# Designing a nanobody against the Prp protease

The target is the ribosomal processing cysteine protease Prp from Negativicutes, or possibly one domain of it.

Target sequence: MITVEITRDSVQRIVQFQVKGHSGSAPRGKDIICAGVSALTQSALLGLSQYLNRTIRWQAADGLLSMELCNLPDDQTSAVLETMLLGLKEIVKLEPDYVRIVEYRR

Starting nanobody (VHH): QVQLQESGGGLVQPGGSLRLSCAASGFTFRLSFMSWVRQAPGEGREWVSSIMPFSGFTQYADSVKGRFTIARDNVKNTLYLLMDSLKSDDTAVYYCARRPLTSIELSWGQGTQVTVSS

This is the structural model for those sequences.
């Protein structure tokens, strides 16, 4: 099971995400789902940090990827993060038993 | 075949310095998040530092911030950990770890022993 946690601020902009998964081999036929989640979330992190040059807090550990904006979100950070979330929602539709999204408010 | 080979560990006095290296092969190094993780005797694994693909933005555990420096050489496909002001609490096996763009699971090296003792 892969869990994607999304945190939004008081005006509903995404300020943090966290991807958690099991340590160990994915079942056969689920490798592509794991790859999709990983590519979308890591690409969003790279886009924020290396293209938009935003200051972020991040961690890339075994079964964990996390990102938190250090400054206020804006239209550009939201475009990156909402695009990521739209893609993740399509993956959840394909495999709802293996990927879930949980949203939190600040 | 993904291969991660750590080197540069050893015995050092408190206050001393070491440079760890990790030679990487079997994947596109510049596209991977890379990390150092350590494990002291009788303890779980402790994250030490990570570095992003390409430009190399870094993060450090509070316990090593200001003393350790992670770096990558994308031409030589080598990850480094420069350790200064070593303390006895830094004694551990240090592992190089790779996170591919397409997975949430890490690949690990075999580790290199760092021992800090008077």
């Amino acid at each position: 099971m892969i869990t994607v946690e999304i945190t939004r601020d008081s005006v509903q902009r995404i300020v943090q995400f966290q991807v958690k998964g099991h340590s160990g081999s994915a079942p056969r036929g689920k490798d592509i789902i794991c790859a999709g989640v990983s590519a979308l979330t890591q690409s969003a992190l790279l886009g924020l940090s290396q293209y938009l040059n935003r200051t972020i807090r991040w961690q890339a550990a075994d079964g964990l990827l996390s990102m938190e904006l250090c400054n206020l979100p804006d239209d550009q950070t939201s475009a990156v993060l909402e695009t990521m979330l739209l893609g993740l929602k399509e993956i959840v539709k394909l495999e709802p038993d293996y990927v879930r999204i949980v949203e939190y408010r600040r | 075949q993904v291969q991660l080979q750590e080197s540069g560990g050893g015995l050092v006095q408190p206050g001393g310095s070491l440079r760890l290296s990790c030679a990487a092969s079997g994947f596109t190094f510049r596209l991977s998040f890379m990390s150092w993780v350590r494990q002291a005797p009788g303890e779980g694994r402790e994250w030490v530092s990570s570095i992003m693909p390409f430009s190399g933005f870094t993060q450090y555990a509070d316990s090593v911030k200001g003393r350790f420096t992670i770096a990558r050489d994308n031409v030589k496909n080598t990850l480094y950990l420069l350790m200064d002001s070593l303390k006895s609490d830094d004694t551990a096996v240090y592992y190089c770890a790779r996170r591919p763009l397409t997975s949430i699971e890490l690949s690990w090296g075999q580790g290199t022993q760092v021992t800090v003792s008077s």

The site spans a helical face of the target, from Ala35 to Gln50, the strands and turn from Ile56 to Leu65, and a patch around Gly24. Numbering is sequential along each chain and follows no antibody scheme. Nothing here has been tested in a laboratory: the structures and all changes in binding are computed. Each design makes replacements in the baseline, the best nanobody so far.

1. What does Arg99Asn+Thr102Phe do in CDR3? Arg99 lies against target Ala60 and Leu65 and hydrogen-bonds to the backbone of Ala61 and Leu64, while Thr102 touches target Ala35. The design underperforms badly in silico, and no reliable binding pose emerges. Asparagine may be too short to reach that backbone, though the bulky phenylalanine could also be responsible.

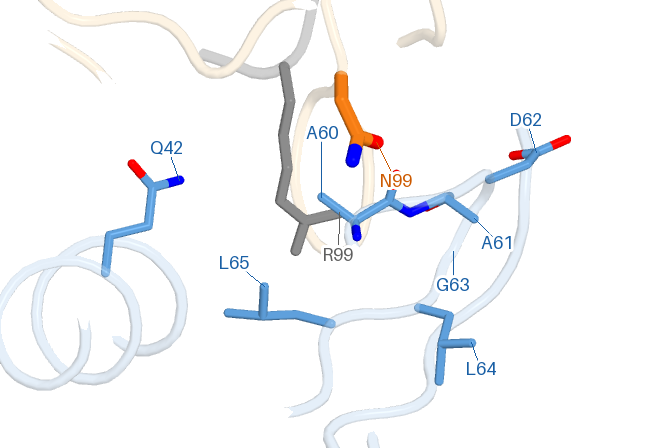
Arg99Asn beside target Gln42 and Ala60 to Leu65, with the old side chain gray, the new one orange and the target's residues blue. Throughout, dashed lines are the polar contacts of just the one model drawn; the text goes by what most predictions agree on, which may be fewer bonds.

2. How does Met52Thr+Arg99Thr+Thr102Phe fare? Alongside the same CDR3 positions, it changes Met52 in CDR2, which rests on target Leu45, Ser49, Ile56 and Trp58. The modelled interaction gets much weaker, leaving the nanobody's placement uncertain. Shortening two long side chains plausibly removes support from both loops.

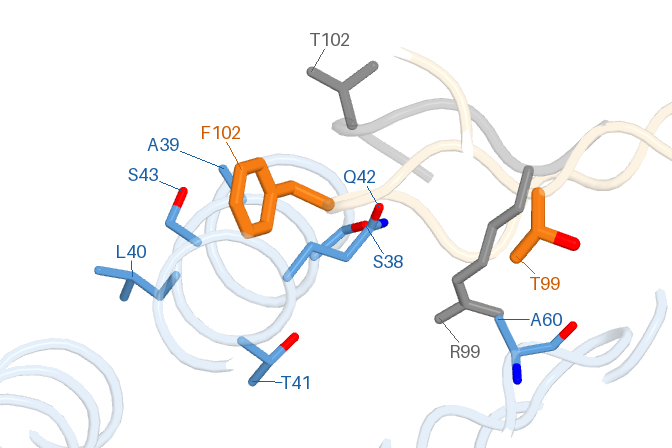
Thr102Phe+Arg99Thr overlaid on the baseline pose, near target Ser38, Gln42 and Ala60.

3. What about the aromatic pair Gln59Tyr+Leu101Phe? The binder's Gln59 touches target Trp58, and Leu101 sits against target Ala39 and Gln42 while its backbone bonds to Ser38. The pair is computed to be strongly unfavorable. No dependable structure shows why, but a rigid ring at 101 might crowd the helix.

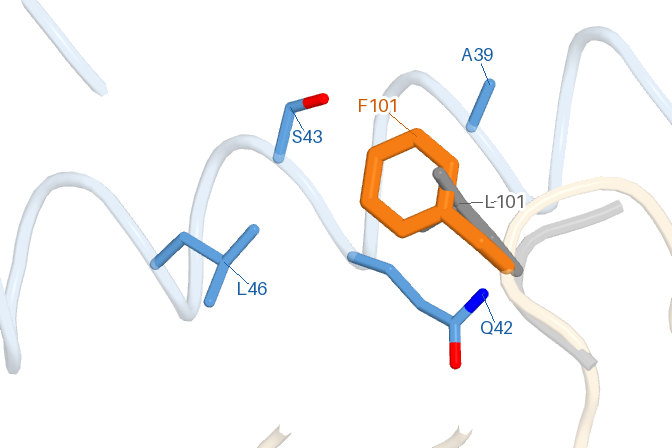
Leu101Phe with target Ala39, Gln42, Ser43 and Leu46.

4. What follows from Ile104Leu+Leu106Asn? Ile104 touches target Gly21 and pairs backbone to backbone with Gly63. Leu106 covers target Ala61 and Asp62, its backbone bonding to the latter. This design outperforms the baseline in silico and takes its place. Leu104 keeps the pairing, nestles against target Val19 and Gly63, and adds a backbone hydrogen bond to Ser38, while Asn106 retains the contacts with target Asp62. Leucine branches farther from the main chain than isoleucine and may fit better here, although either replacement could supply the gain.

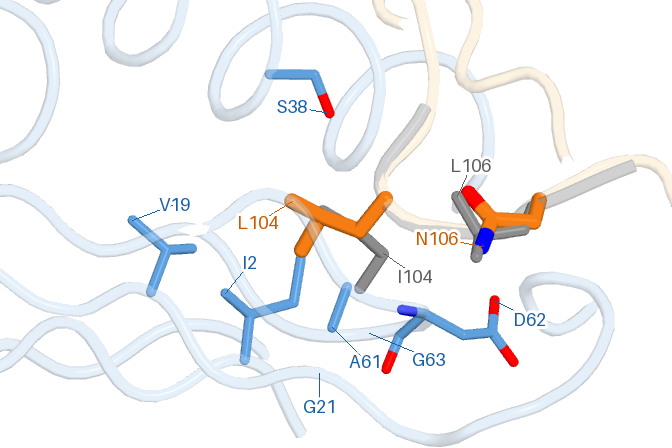
Ile104Leu+Leu106Asn among target Val19, Gly21, Ser38, Asp62 and Gly63.

5. How does the helical face respond to Pro100His+Leu101Tyr? Both old residues hydrogen-bond to target Gln42 through their backbones, and Leu101 also leans on target Ala39 and Gln42. The modelled interaction becomes far weaker, with no clear docking arrangement. Losing proline may loosen the loop that presents those backbone groups, or the rings may lack room.

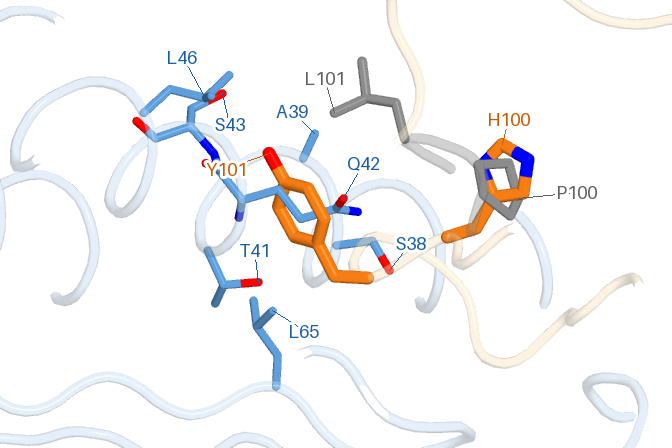
Pro100His+Leu101Tyr overlaid on the baseline pose, near target Ala39, Gln42 and Leu46.

6. What is the effect of Arg99Lys+Glu105Gly? Arg99 bonds to the target backbone at Ala61 and Leu64, while Glu105 touches target Gly24 and bonds to Ser25. In silico the design falls far below the baseline and cannot be placed reliably. Lysine keeps the charge but lacks arginine's flat array of hydrogen-bond donors, and glycine has no side chain; either loss could matter.

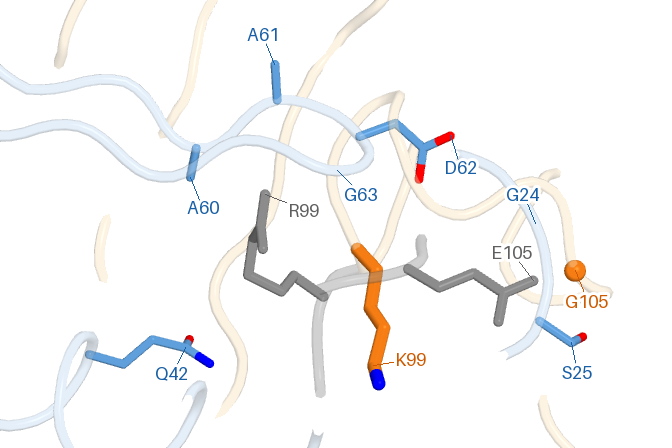
Arg99Lys+Glu105Gly overlaid on the baseline pose, near target Gly24, Ser25 and Ala61.

7. What happens with the smaller residues of Met52Val+Arg99Gly? Met52 now contacts target Leu45, Leu46, Ser49 and Trp58, and Arg99 reaches target Ala60, Ala61 and Leu64. The change is computed to be very unfavorable, and the pose is unresolved. Valine may leave a gap, while glycine gives up arginine's side-chain bonds and probably makes CDR3 floppier.

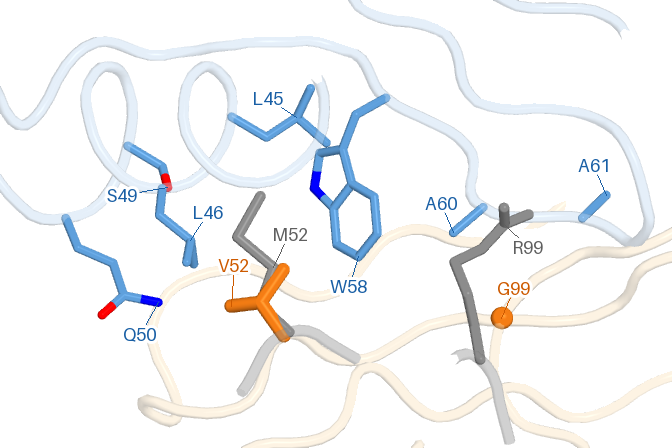
Met52Val+Arg99Gly overlaid on the baseline pose, near target Leu45, Ser49, Trp58 and Ala60.

8. Does Gln59Tyr+Arg99Gln suit the target's strands? Binder Gln59 lies on target Trp58, and Arg99 holds the target backbone at Ala61 and Leu64. The design underperforms by a wide margin in silico, yielding no trustworthy complex. Glutamine can donate hydrogen bonds but may lack the reach or charge needed at 99; tyrosine's share is unknown.

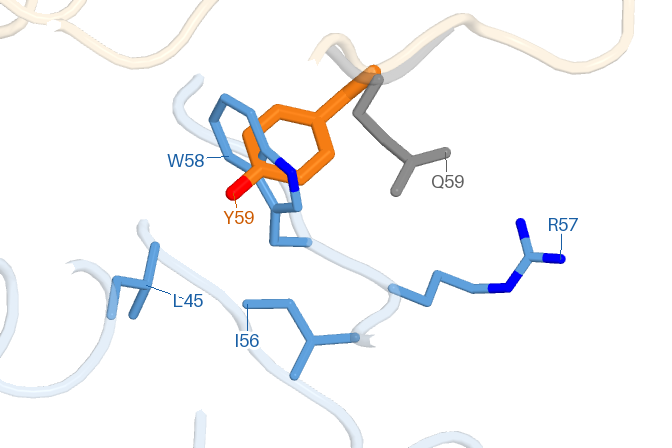
Gln59Tyr overlaid on the baseline pose, near target Ile56, Arg57 and Trp58.

9. What does Phe33Val+Pro100Leu change? Phe33 in CDR1 spans target Gln42, Leu45, Trp58 and Ala60, and the Pro100 backbone bonds to target Gln42. A much weaker modelled interaction results, without a settled pose. Valine is probably too small to bridge helix and strand, and leucine lacks proline's restraint on the loop.

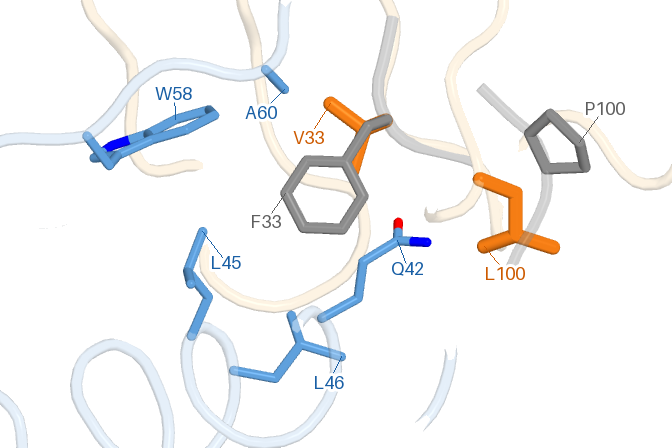
Phe33Val+Pro100Leu overlaid on the baseline pose, near target Gln42, Leu45 and Trp58.

10. How does Gln59Tyr+Arg99His compare? The old residues again meet target Trp58 and the stretch from Ala60 to Leu64, respectively. This pair is computed to be highly unfavorable, and its geometry remains uncertain. Histidine, like the other residues tried at 99, probably cannot combine arginine's length and bonding pattern, though tyrosine may contribute too.

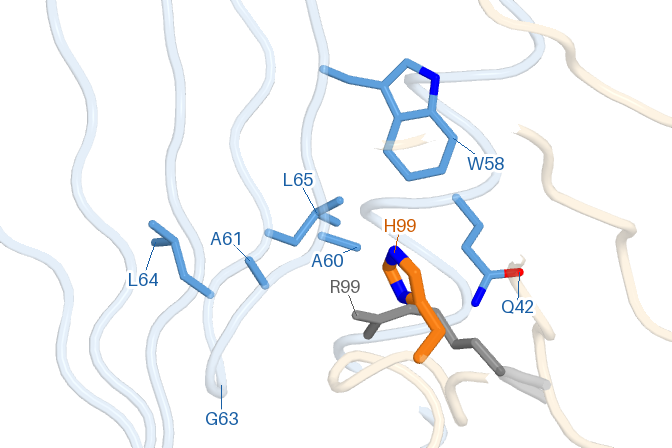
Arg99His with target Gln42, Ala60, Ala61 and Leu64.

11. What comes of Ser55Ala+Phe57His+Asn106His? Ser55 only grazes target Gln50, Phe57 rests on target Ser49, and Asn106 contacts target Asp62. The modelled interaction gets stronger, and all three replacements enter the baseline. Ala55 settles against target Gln50, His57 hydrogen-bonds to target Ser49 and, through its backbone, to Gln50, and His106 adds contact with target Ala61. Nearby, Phe54 reaches target Leu46, and Met52 and the Gly56 backbone engage target Gln50, although Phe33 loses target Leu45. A smaller, polar ring at 57 may help CDR2 close onto this polar end of the helix, but no replacement is tested alone.

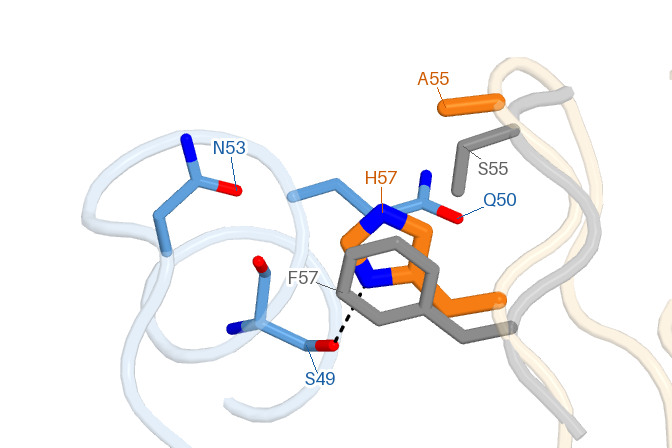
Ser55Ala+Phe57His with target Ser49, Gln50 and Asn53.

12. Where does Gly56Gln+His57Tyr+Pro100Val lead? The backbones of Gly56 and Pro100 bond to target Gln50 and Gln42, respectively, and His57 engages target Ser49 and Gln50. The design underperforms severely in silico, with no convincing pose. Glycine and proline both shape loops, so replacing them may distort CDR2 and CDR3; tyrosine may also be too long to reproduce histidine's bonds.

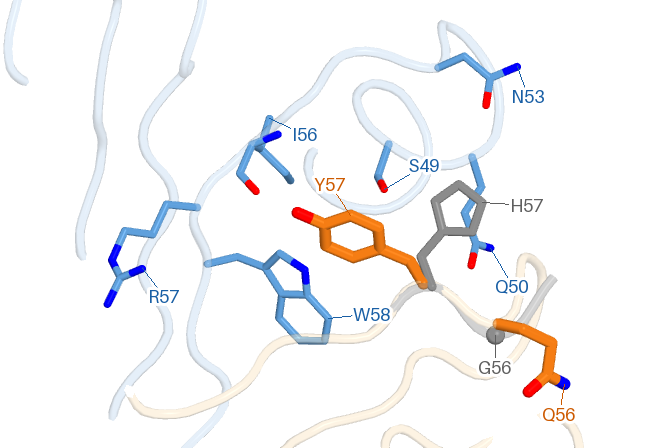
Gly56Gln+His57Tyr overlaid on the baseline pose, near target Ser49, Gln50 and Asn53.

13. How does CDR2 take Ala55Ser+His57Trp? Ala55 touches target Gln50, and His57 bonds to target Ser49 and Gln50. The combination is computed to be strongly unfavorable. Ser55 makes only glancing contact, while Trp57 spreads over target Ser49, Asn53, Arg54 and Thr55 without histidine's hydrogen bonds. Phe33 regains target Leu45, but Met52 and Phe54 both lose target Leu46, suggesting that the loop shifts away from the helix.

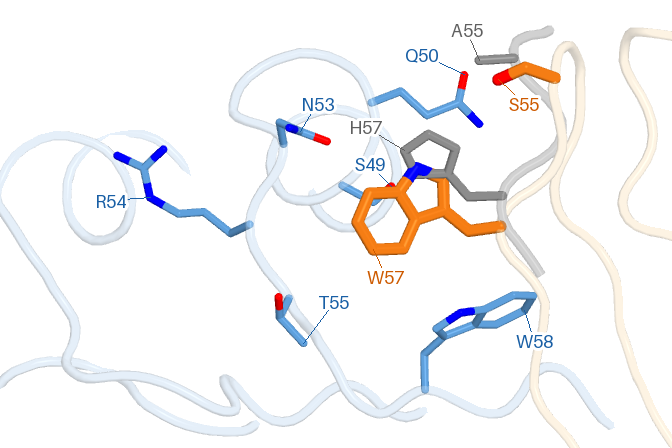
Ala55Ser+His57Trp with target Ser49, Gln50 and Asn53 to Thr55.

14. What if the replacements are His57Phe+Gln59Tyr? His57 bonds to target Ser49 and Gln50, and binder Gln59 now bonds to the backbone of target Ile56 besides touching Trp58. The modelled interaction weakens sharply, and no firm placement is found. Phenylalanine is compatible with a pose in earlier baselines, so its lack of polar atoms is probably only part of the explanation, with Tyr59 also suspect.

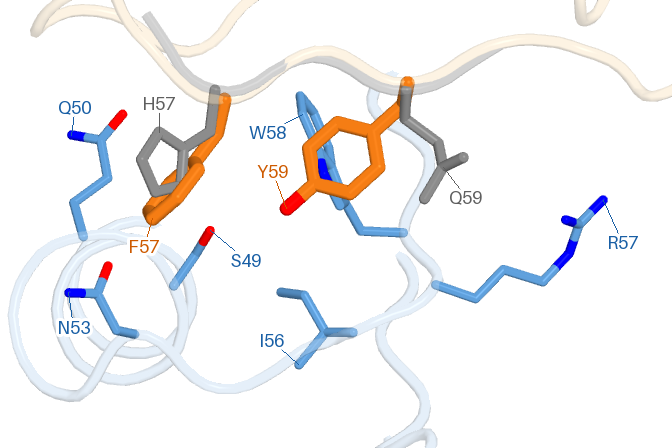
His57Phe+Gln59Tyr overlaid on the baseline pose, near target Ser49, Ile56 and Trp58.

15. What does Thr102Met+Leu104Asn bring to CDR3? Thr102 touches target Ala35, while Leu104 lies against target Ile2 and Val19 and pairs with the Gly63 backbone. In silico the design greatly underperforms, and its contacts cannot be assigned. Burying an amide among hydrophobic residues is likely costly, and methionine may be too long for position 102.

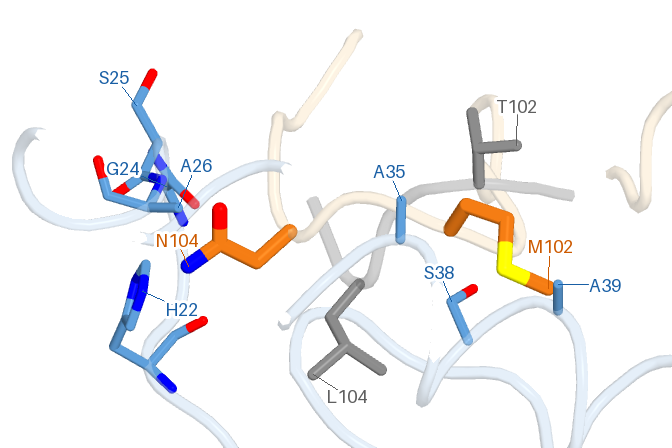
Thr102Met+Leu104Asn overlaid on the baseline pose, near target His22, Ala35 and Ser38.

16. How does Gln59Tyr+His106Ala turn out? Binder Gln59 contacts target Ile56 and Trp58, and His106 covers target Ala61 and Asp62. The result is computed to be very unfavorable. Tyr59 stays on target Trp58 and trades the Ile56 bond for one to Ser49. Ala106 makes no lasting contact, and binder Ser35 loses its bond to target Ala60. Despite some new CDR3 contacts with target Gln42, the looser hold on the strand and turn may explain the drop.

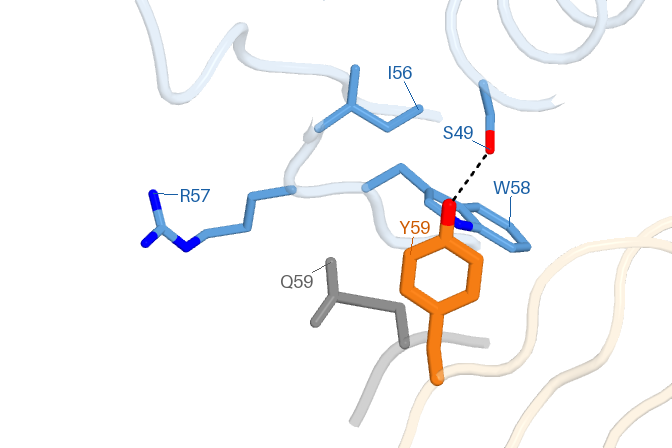
Gln59Tyr with target Ser49, Ile56, Arg57 and Trp58.

17. What results from Gly56Pro+Thr102Asp? The Gly56 backbone bonds to target Gln50, and Thr102 sits on target Ala35. The modelled interaction gets far weaker. Asp102 gains hydrogen bonds to the target backbone at Gly29, Lys30 and Asp31, but Pro56 has no consistent partner, and Met52 and Pro53 lose target Leu46. Proline may bend CDR2 out of shape, or stripping water from aspartate may cost more than its bonds repay.

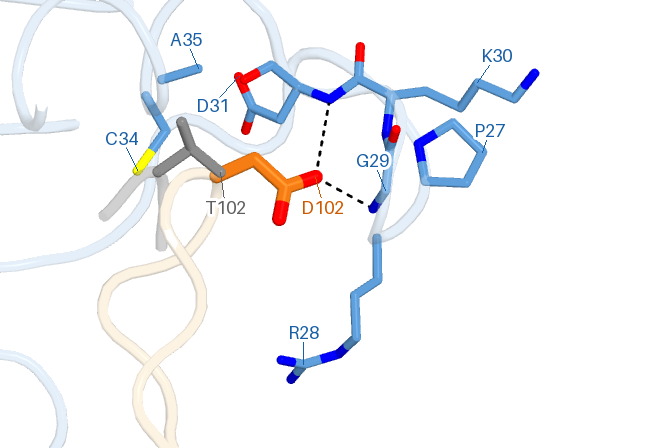
Thr102Asp near target Gly29, Lys30, Asp31 and Ala35, with the old binder overlaid on the new pose.

18. How do the large rings of His57Trp+Glu105Tyr fit? His57 bonds to target Ser49 and Gln50, while Glu105 lies along target Gly24 and Ser25, bonding to the latter's backbone. The design underperforms heavily in silico and has no well-defined pose. Both rings may be too bulky to preserve these close polar contacts.

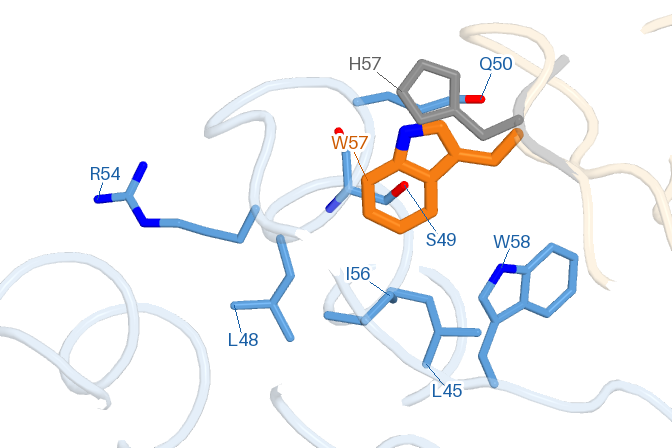
His57Trp overlaid on the baseline pose, near target Ser49, Gln50 and Arg54.

19. What difference does Met52Gln+Glu105Asp make? Met52 touches target Leu45, Leu46, Ser49, Gln50 and Trp58, and Glu105 meets target Gly24 and Ser25. The pair is computed to be favorable and joins the baseline. Gln52 stays against target Leu46 and Trp58 while adding hydrogen bonds to Ser49 and Gln50, and the Ala55 backbone takes over from those of Gly56 and His57 in bonding to target Gln50. Asp105 bonds to target Ser23 and the Gly24 backbone, though it sits near the like charge of target Asp62. Glutamine plausibly suits this partly polar surface by offering methionine's reach with an amide tip, but the two contributions cannot be separated.

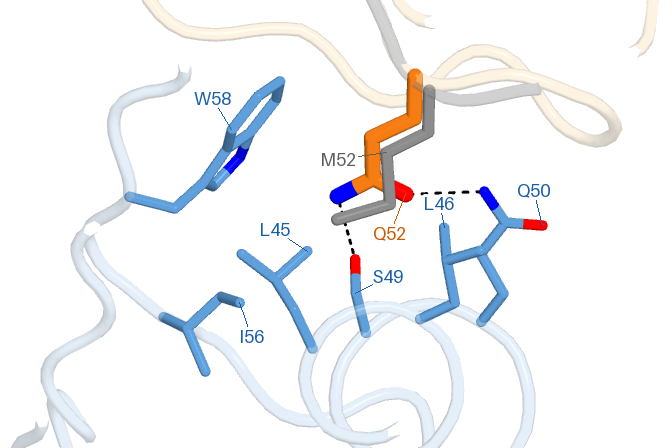
Met52Gln with target Leu46, Ser49, Gln50 and Trp58.

Design 19 is the best overall, carrying Met52Gln+Ser55Ala+Phe57His+Ile104Leu+Glu105Asp+Leu106His relative to the start. It far outperforms the starting nanobody in silico, although confidence in its predicted interface is only moderate.

Final nanobody: QVQLQESGGGLVQPGGSLRLSCAASGFTFRLSFMSWVRQAPGEGREWVSSIQPFAGHTQYADSVKGRFTIARDNVKNTLYLLMDSLKSDDTAVYYCARRPLTSLDHSWGQGTQVTVSS

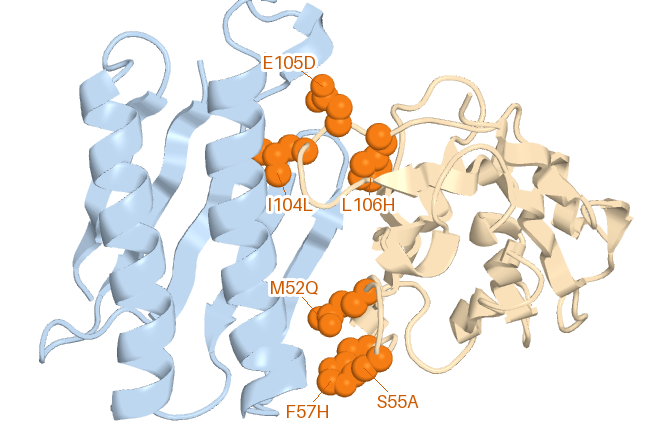
The whole final complex, with the target pale blue, the binder pale orange and side chains that differ from the start as orange spheres.

What does this target want from a binder? Along the helix, the predictions favor hydrophobic cover for target Leu45 and Leu46, supplied by binder Phe33, Pro53 and Phe54. At target Ser49 and Gln50 they favor modestly sized polar partners, Gln52 and His57, with small Ala55 and Gly56 between them. In CDR3 they favor a long hydrogen-bond donor, Arg99, for the target's backbone, and Pro100 and Leu101 to present the binder's backbone to target Gln42. Compact Thr102, aliphatic Leu104 beside target Val19, short acidic Asp105 at target Ser23 and the His106 ring over target Ala61 and Asp62 complete the loop.

The predictions disfavor designs that replace Arg99, Pro100 or Gly56, shrink Phe33, or introduce aromatic rings at 101 or 102, tryptophan or tyrosine at 57, tyrosine at 59, asparagine at 104 or alanine at 106. Each of these appears only alongside other replacements, so the warnings are firmer for the combinations than for any single position.